Changes to a nanobody against a Lolium rigidum thioredoxin

The target was thioredoxin H2-2-like isoform X1 from Lolium rigidum: MGSLFSSETGSPAADGDSPSRVVTFRSKDRWDKHMEIVGSDASILVVVLFSAAWSEPGKMIEPIFKELSCSKTDAEFAKVDVDELSEVAKAFRVEAMPTFILLKGGKEVSRVLGANRNELIKQIEHHNSTRSAH

The starting nanobody, numbered sequentially rather than by an antibody scheme, was: QVQLQESGGGLVQAGGSLRLSCAASGRTSGTKATAWFRQTPGKEREFVAAISMKSDFRLYADSVKGRLTISRGNAKNTVSLQMNVLKPDDTAVYYCAAITVIGDRRTTYWGQGTQVTVSS

Predicted starting complex, target first:
Amino acid sequence: MGSLFSSETGSPAADGDSPSRVVTFRSKDRWDKHMEIVGSDASILVVVLFSAAWSEPGKMIEPIFKELSCSKTDAEFAKVDVDELSEVAKAFRVEAMPTFILLKGGKEVSRVLGANRNELIKQIEHHNSTRSAH
Amino acid sequence: QVQLQESGGGLVQAGGSLRLSCAASGRTSGTKATAWFRQTPGKEREFVAAISMKSDFRLYADSVKGRLTISRGNAKNTVSLQMNVLKPDDTAVYYCAAITVIGDRRTTYWGQGTQVTVSS
């Protein structure tokens, strides 16, 4: 991992689409339908980033969130913009930004306040323990 | 460019109240949020509160929850910070900030600051 302020550009255009498994929700209907589906399976961890375009810490943590979505393939990763879906943010009582809320079966099992990378990874690994007994 | 002018600072006794105002002028169309920060000598600027200009969504630092309220002012392009139950630790220069987002570029424009002094 290089410097956070690296000026290098290296992505070729043709195959440079960076993979991300983060699903961004911009409508209440799409959010509600998705929560109904994932809420029926309590084994699925959903990690939800609540942020806004005006949140500098949220913008800075977003690349890490995308990386996690690709490395933690057993979990779902979602993003909710608090300006687009303010009623969803209010329903979860989001009071810091960014906020990460971890859901299982539609129920909050943990949250991480602020751009706390190490705590986010710790909580994801803790709640994403789906390994078979071995 | 957006220009910001804070007002309402001053000297107040502990437990007292003060209302700060931030008036924005100039080019305001790209502003997504208005925020208050504060700074004491020898420390970096500390986030206090923010309000979304689109959704009215509000954020507060933990240190001020329940005591400070950010809101739209009555005059156009104003944002207010109502400060109640003030403590000496709230003594600082308070800065208004306009957080502007155009495309992927985020730029913060700062006011000049207004002094708040809370005596014990």
């Amino acid at each position: 991992m290089g410097s956070l302020f690296s000026s290098e550009t290296g992505s070729p255009a043709a195959d440079g689409d960076s993979p991300s498994r983060v699903v961004t929700f911009r409508s209440k209907d799409r959010w509600d339908k998705h929560m109904e589906i994932v809420g029926s399976d309590a084994s699925i961890l959903v990690v939800v980033l609540f942020s806004a375009a005006w949140s500098e810490p949220g913008k800075m943590i977003e690349p890490i969130f995308k990386e996690l979505s690709c490395s933690k393939t057993d979990a779902e990763f979602a993003k909710v913009d608090v300006d687009e879906l303010s009623e969803v943010a209010k329903a979860f009582r989001v009071e810091a930004m960014p906020t990460f809320i971890l859901l299982k079966g539609g129920k909050e099992v943990s949250r991480v306040l602020g751009a706390n990378r190490n705590e986010l990874i710790k909580q994801i690994e803790h709640h994403n323990s789906t390994r078979s007994a071995h | 460019q957006v220009q910001l002018q804070e007002s309402g600072g001053g000297l107040v006794q502990a437990g007292g109240s003060l209302r700060l105002s931030c008036a924005a002028s100039g080019r305001t169309s790209g502003t997504k949020a208005t925020a208050w920060f504060r700074q004491t000598p020898g420390k970096e600027r500390e986030f206090v509160a923010a309000i979304s200009m689109k959704s009215d969504f509000r954020l507060y630092a933990d240190s001020v929850k329940g005591r400070l309220t950010i809101s739209r002012g009555n005059a156009k392009n104003t944002v207010s910070l109502q400060m109640n139950v003030l403590k000496p630790d709230d003594t600082a220069v308070y800065y208004c900030a306009a957080i502007t987002v155009i495309g992927d570029r985020r730029t913060t424009y700062w006011g000049q600051g207004t002094q708040v002094t809370v005596s014990s």

None of these binders was made or assayed, so all structures and binding effects are predictions.

The first mutant combined F57A and L59F in the binder's CDR2. F57 had rested against target V82, A89, V94 and M97, and L59 against target W54, A96 and M97. Predicted affinity was higher, and this became the reference. A57 made no steady contact, but F59 kept the leucine's partners and added V82, V94 and E95. Binder Y60 gained a backbone-to-backbone hydrogen bond with target E95, while binder S52 and S55 let go of W54 and D83, respectively. The new ring probably took over part of the old ring's job, though the two changes were not separated.

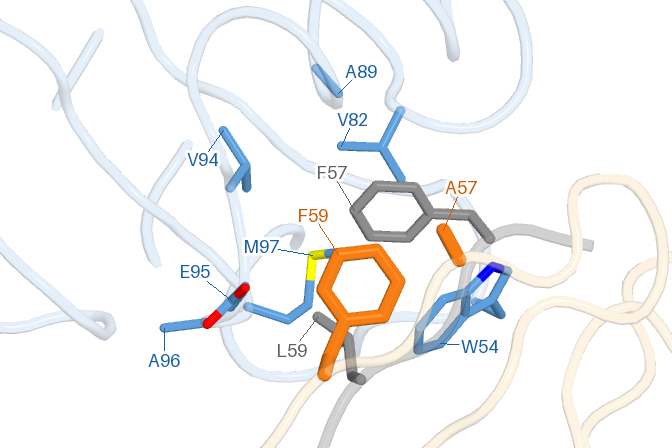
F57A and L59F beside target W54, V82, V94 and M97, with old side chains gray, new ones orange and target residues blue. Each close-up shows one of several predicted models, with close polar atoms joined by dashes; the discussion ignores those that don't recur across predictions.

I99V and R106P came together in CDR3. Both original residues touched target W54, and R106 also formed a salt bridge with target E56. The mutant was predicted to bind far worse. No reliable pose emerged, but proline cannot make that salt bridge and may have distorted the loop.

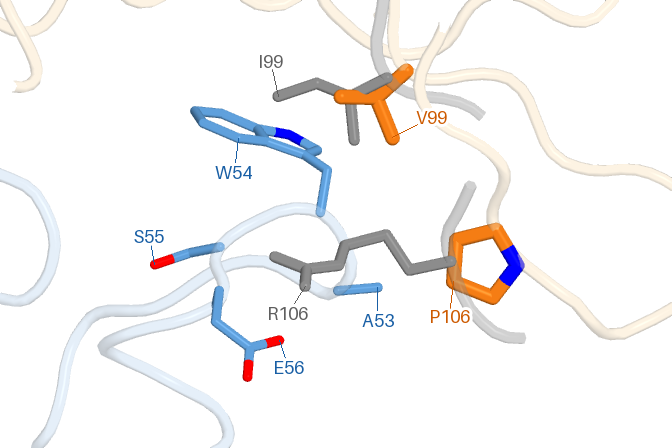
I99V and R106P laid onto the reference pose, near target W54 and E56.

R106F alone replaced the arginine that lay against target W54 and paired with E56. Predicted affinity was much lower. The phenylalanine touched target A53 and W54, but the pose shifted and binder V101 lost W54. An aromatic ring apparently could not stand in for a long, flexible side chain with a charged tip.

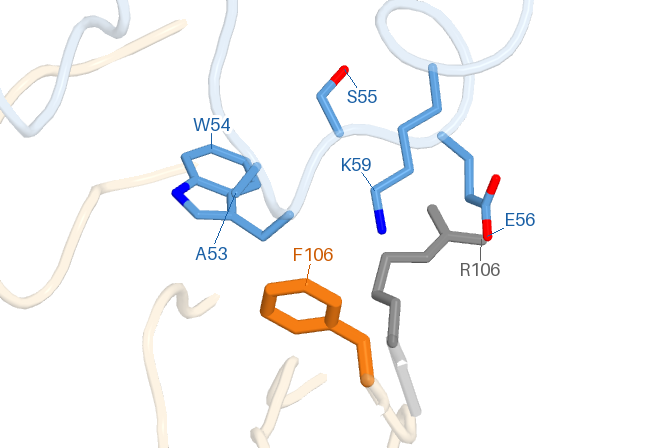
R106F with target A53, W54, E56 and K59.

I99H put histidine where the binder's isoleucine met target W54. The predicted effect was strongly negative. The binder could not be placed with confidence; plausibly a polar ring was a poor substitute for aliphatic carbon against the tryptophan.

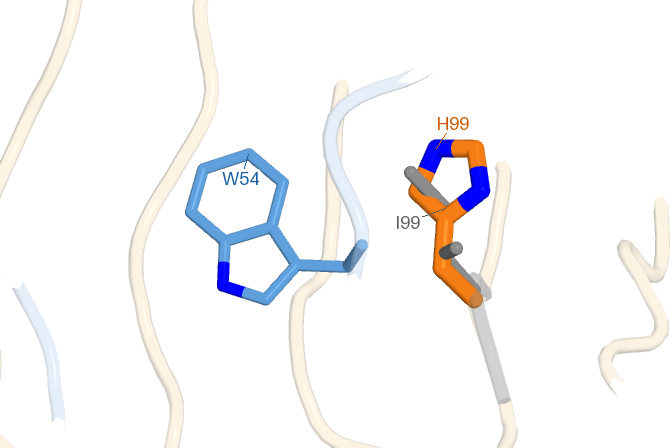
I99H laid onto the reference pose, beside target W54.

In CDR1, K32W replaced a lysine that also leaned on target W54. This was predicted to boost binding and was carried forward. W32 touched both A53 and W54 of the target. Elsewhere in the binder, S52 regained W54, K54 met target D83, and S55 recovered its hydrogen bond to D83. The broad indole probably covered this nonpolar spot more fully than lysine had.

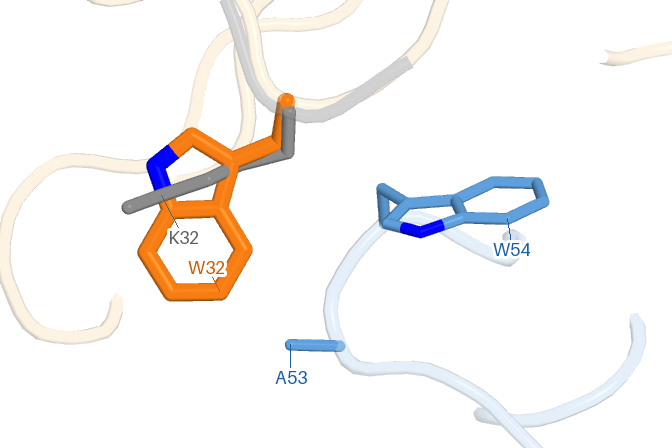
K32W against target A53 and W54.

The next mutant paired K54I with F59L. Binder K54 had touched target D83, while F59 spanned target W54, V82 and V94 through M97. It was far inferior by the score. With no trustworthy pose, the loss could not be divided between the changes.

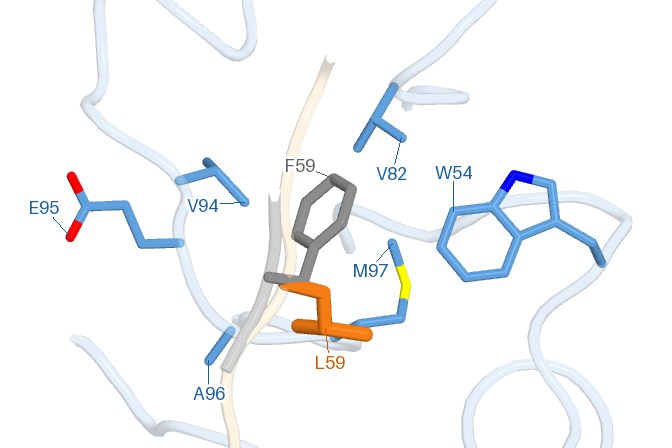
F59L laid onto the reference pose, among target W54, V82 and V94 through M97.

F59L was then made by itself, taking the ring off that same target patch. Predicted affinity was again much lower. In a shifted pose, L59 touched target W54, S55 and P57, binder W32 left A53 and W54 for D83, and binder S55 bonded to the backbone of target V82. Leucine had served at the start alongside F57, so the patch may need an aromatic ring from one of these two positions.

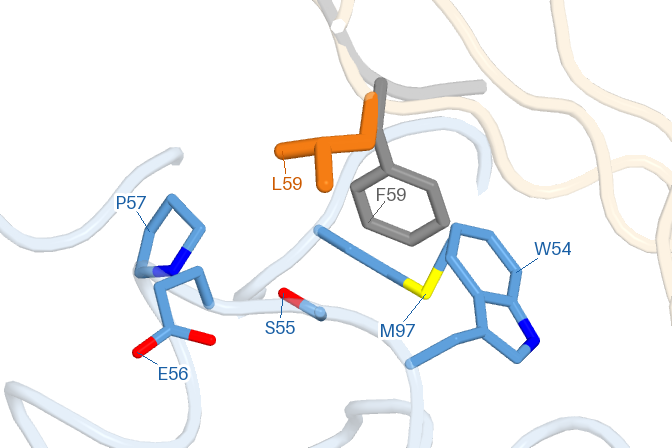
F59L with the old binder laid onto the new pose, near target W54, S55 and P57.

F59K and R106N together altered the ring on the target's V82 and M97 patch and the arginine paired with target E56. They were predicted to diminish binding greatly, and gave no dependable pose. Placing a charge on a nonpolar surface and giving up a salt bridge could each have contributed.

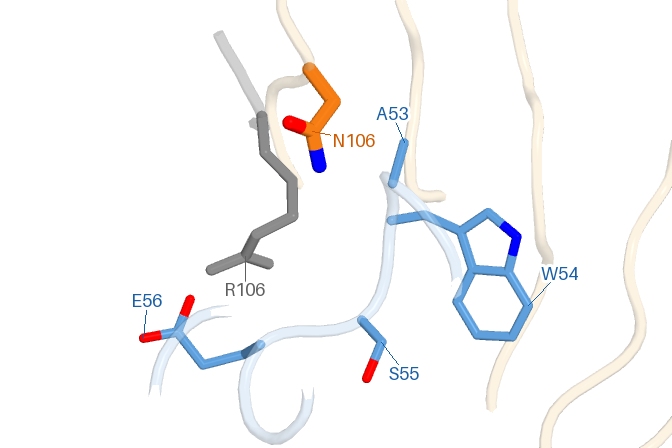
R106N laid onto the reference pose, near target W54 and E56.

A50T enlarged a small CDR2 residue that sat against target W54. This mutant was predicted to bind much worse. T50 still touched W54, but the backbone hydrogen bond between binder Y60 and target E95 disappeared. A branched, partly polar side chain may have kept the binder from seating closely.

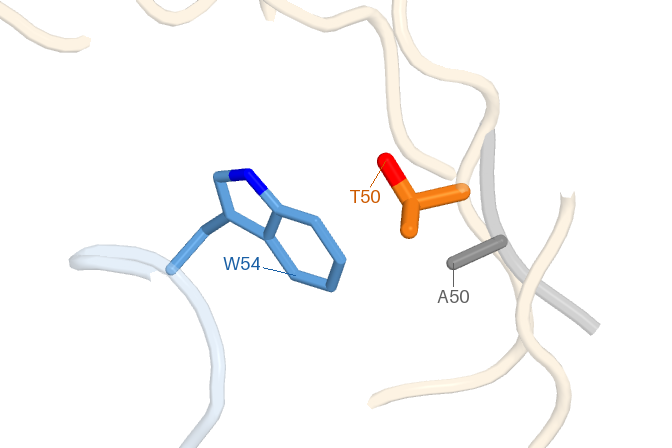
A50T beside target W54.

S55K replaced the binder serine that touched and hydrogen-bonded to target D83. The predicted effect was large and negative, and the binder's placement was uncertain. Although lysine could in principle pair with aspartate, it was probably too long for a spacing suited to serine.

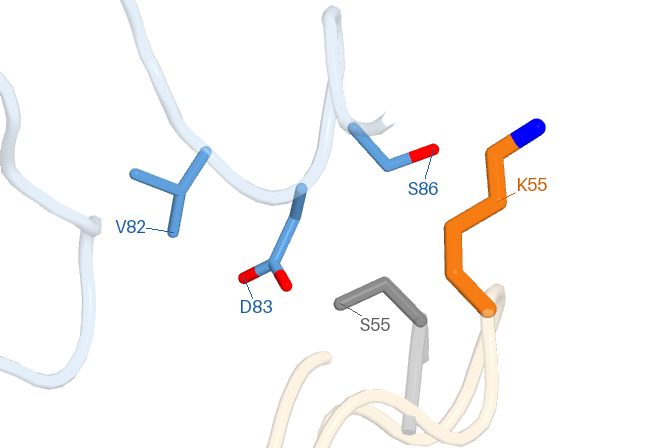
S55K with target V82, D83 and S86.

F59L returned alongside I99L. Both original residues contacted target W54, with F59 also covering V82 and V94 through M97. By the score, the pair was far inferior. The binder adopted a different pose, with L59 on target W54, S55 and P57, and L99 on target L4 and W54. Since F59L alone had been so costly, it could account for the loss without implicating I99L.

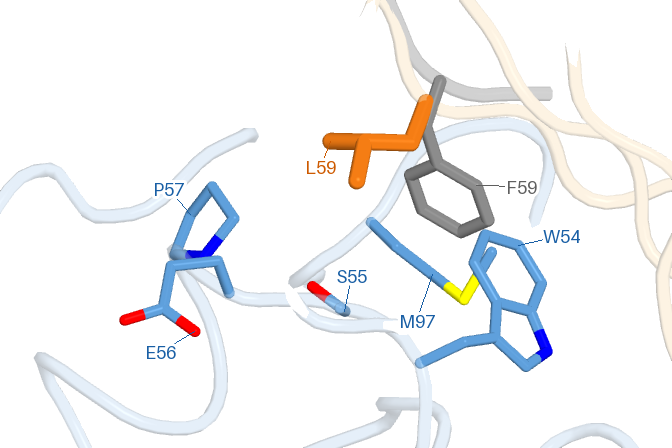
F59L with the old binder laid onto the new pose, beside target W54, P57 and M97.

A57M lengthened a binder residue that had no steady hold on the target. Predicted affinity was higher, and the mutant became the reference. M57 reached the target's helical residues S86, A89 and K90, as well as V94. Binder S52 lost W54, and binder R106 left target E56 and bonded to the backbone of A53, lying near the like charge of target K59. Flexible, nonpolar methionine seemed to fill a surface that alanine had left open.

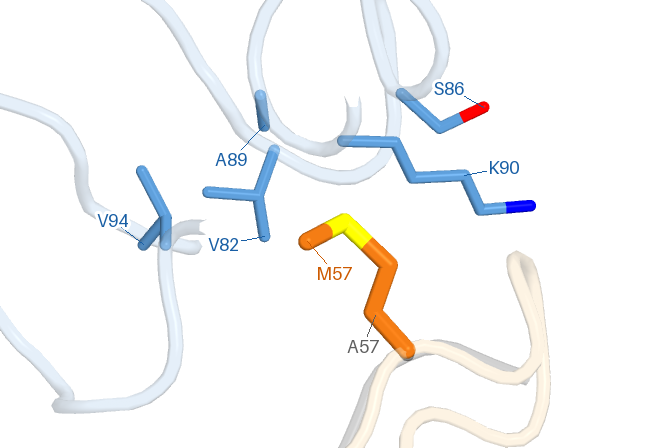
A57M with target S86, A89, K90 and V94.

M57E put a carboxylate where methionine lay across target S86, A89, K90 and V94. It was predicted to bind far worse, with no convincing pose. Any attraction to K90 was presumably outweighed by the cost of stripping water from a charge beside A89 and V94.

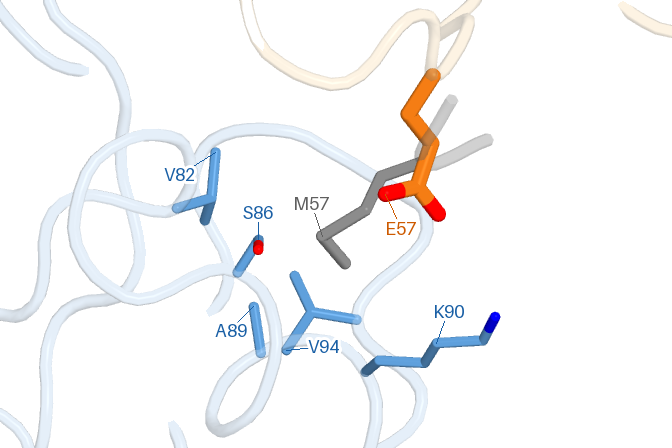
M57E near target S86, A89, K90 and V94.

R58H changed a CDR2 arginine that only grazed target V94 and E95. Predicted affinity was about the same, and the reference stayed. H58 was equally peripheral, which probably explained the tolerance. Binder R106 traded target A53 and K59 for E56, and binder S55 lost its packing against D83, with little apparent consequence.

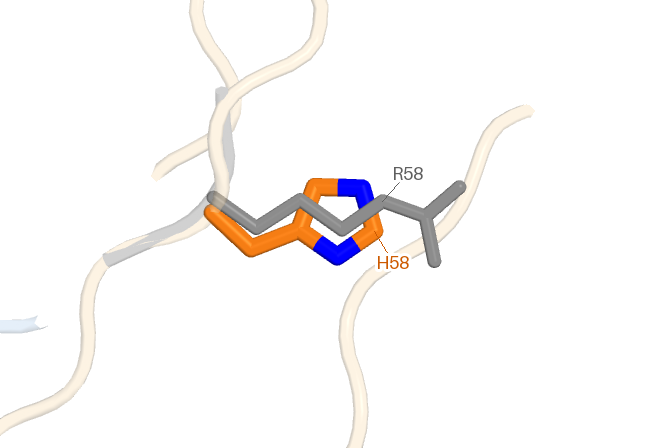
R58H, with no target residue close enough to be drawn.

A50V placed a branched, wholly nonpolar residue where the binder's alanine met target W54. Predicted affinity was lower. V50 kept that contact, while binder S52 picked up W54 and F59 picked up target V94, so the contacts did not explain the loss. Taken with A50T, it suggested limited room at this position.

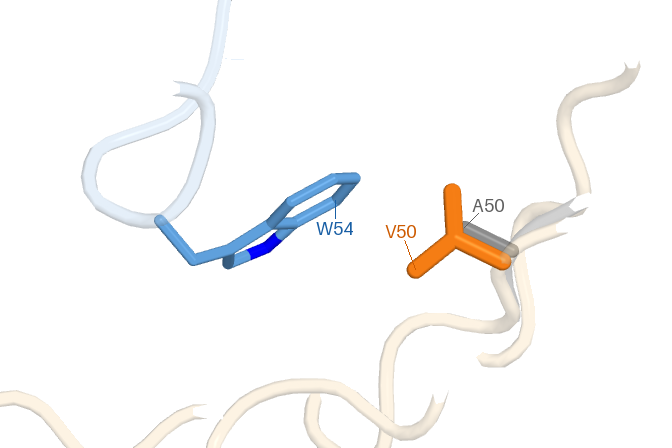
A50V against target W54.

S55T and R106K were made together. Binder S55 had hydrogen-bonded to target D83, while R106 bonded to the backbone of target A53 and touched W54 and K59. The combination was predicted to diminish binding sharply. T55 touched target D83 and S86, and K106 touched W54 and E56, but neither kept its predecessor's hydrogen bond. Those losses may have mattered, though neither change was isolated.

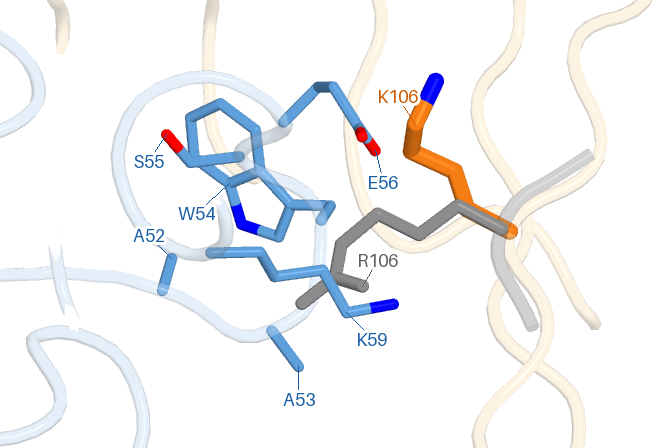
R106K with target A53, W54, E56 and K59.

I99L on its own exchanged the binder's isoleucine against target W54 for its isomer. The predicted effect was roughly neutral, and the change was not kept. L99 still touched W54, although binder R106 lost its bond to target A53. In contrast to histidine, an aliphatic residue of the same size seemed sufficient.

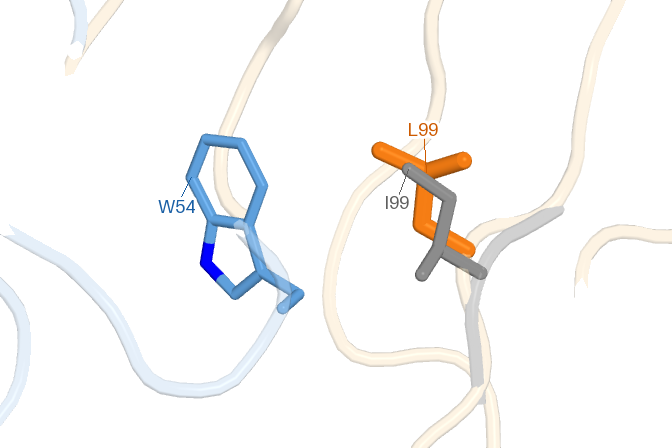
I99L beside target W54.

The best design overall was the reference established by A57M. It differed from the start by K32W, F57M and L59F, had a confidently modelled interface, and was predicted to bind far better than the starting nanobody.

Its sequence was: QVQLQESGGGLVQAGGSLRLSCAASGRTSGTWATAWFRQTPGKEREFVAAISMKSDMRFYADSVKGRLTISRGNAKNTVSLQMNVLKPDDTAVYYCAAITVIGDRRTTYWGQGTQVTVSS

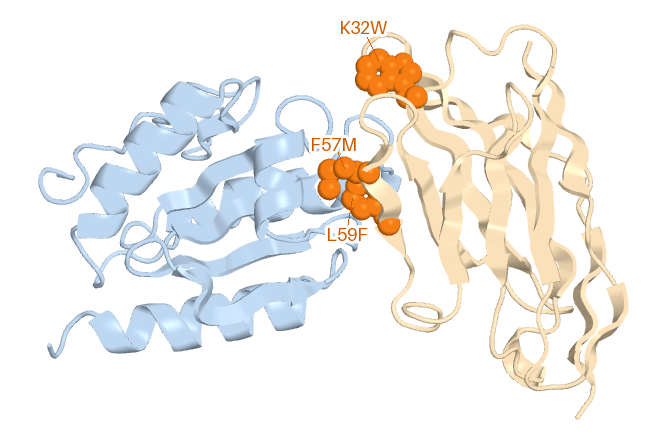
The whole final complex, with the target pale blue, the binder pale orange and side chains that differ from the start as orange spheres.

The predictions favored a binder that surrounded target W54, using W32, A33, A50, F59, I99, V101 and R106. Within that group they preferred tryptophan to lysine at 32, a small alanine at 50, and isoleucine or leucine at 99. Phenylalanine at 59 linked W54 to the target's V82 and E95 through M97, while methionine at 57 extended the nonpolar contact toward target A89 and K90.

Around this core, the predictions favored keeping binder S52 and S55 hydrogen-bonded to target D83, the Y60 backbone and K65 charge paired with target E95, and arginine at 106. Binder position 58 tolerated histidine. They disfavored branched residues at 50, lysine at 55, glutamate at 57, histidine at 99, phenylalanine at 106, and leucine at 59 once the ring at 57 was gone.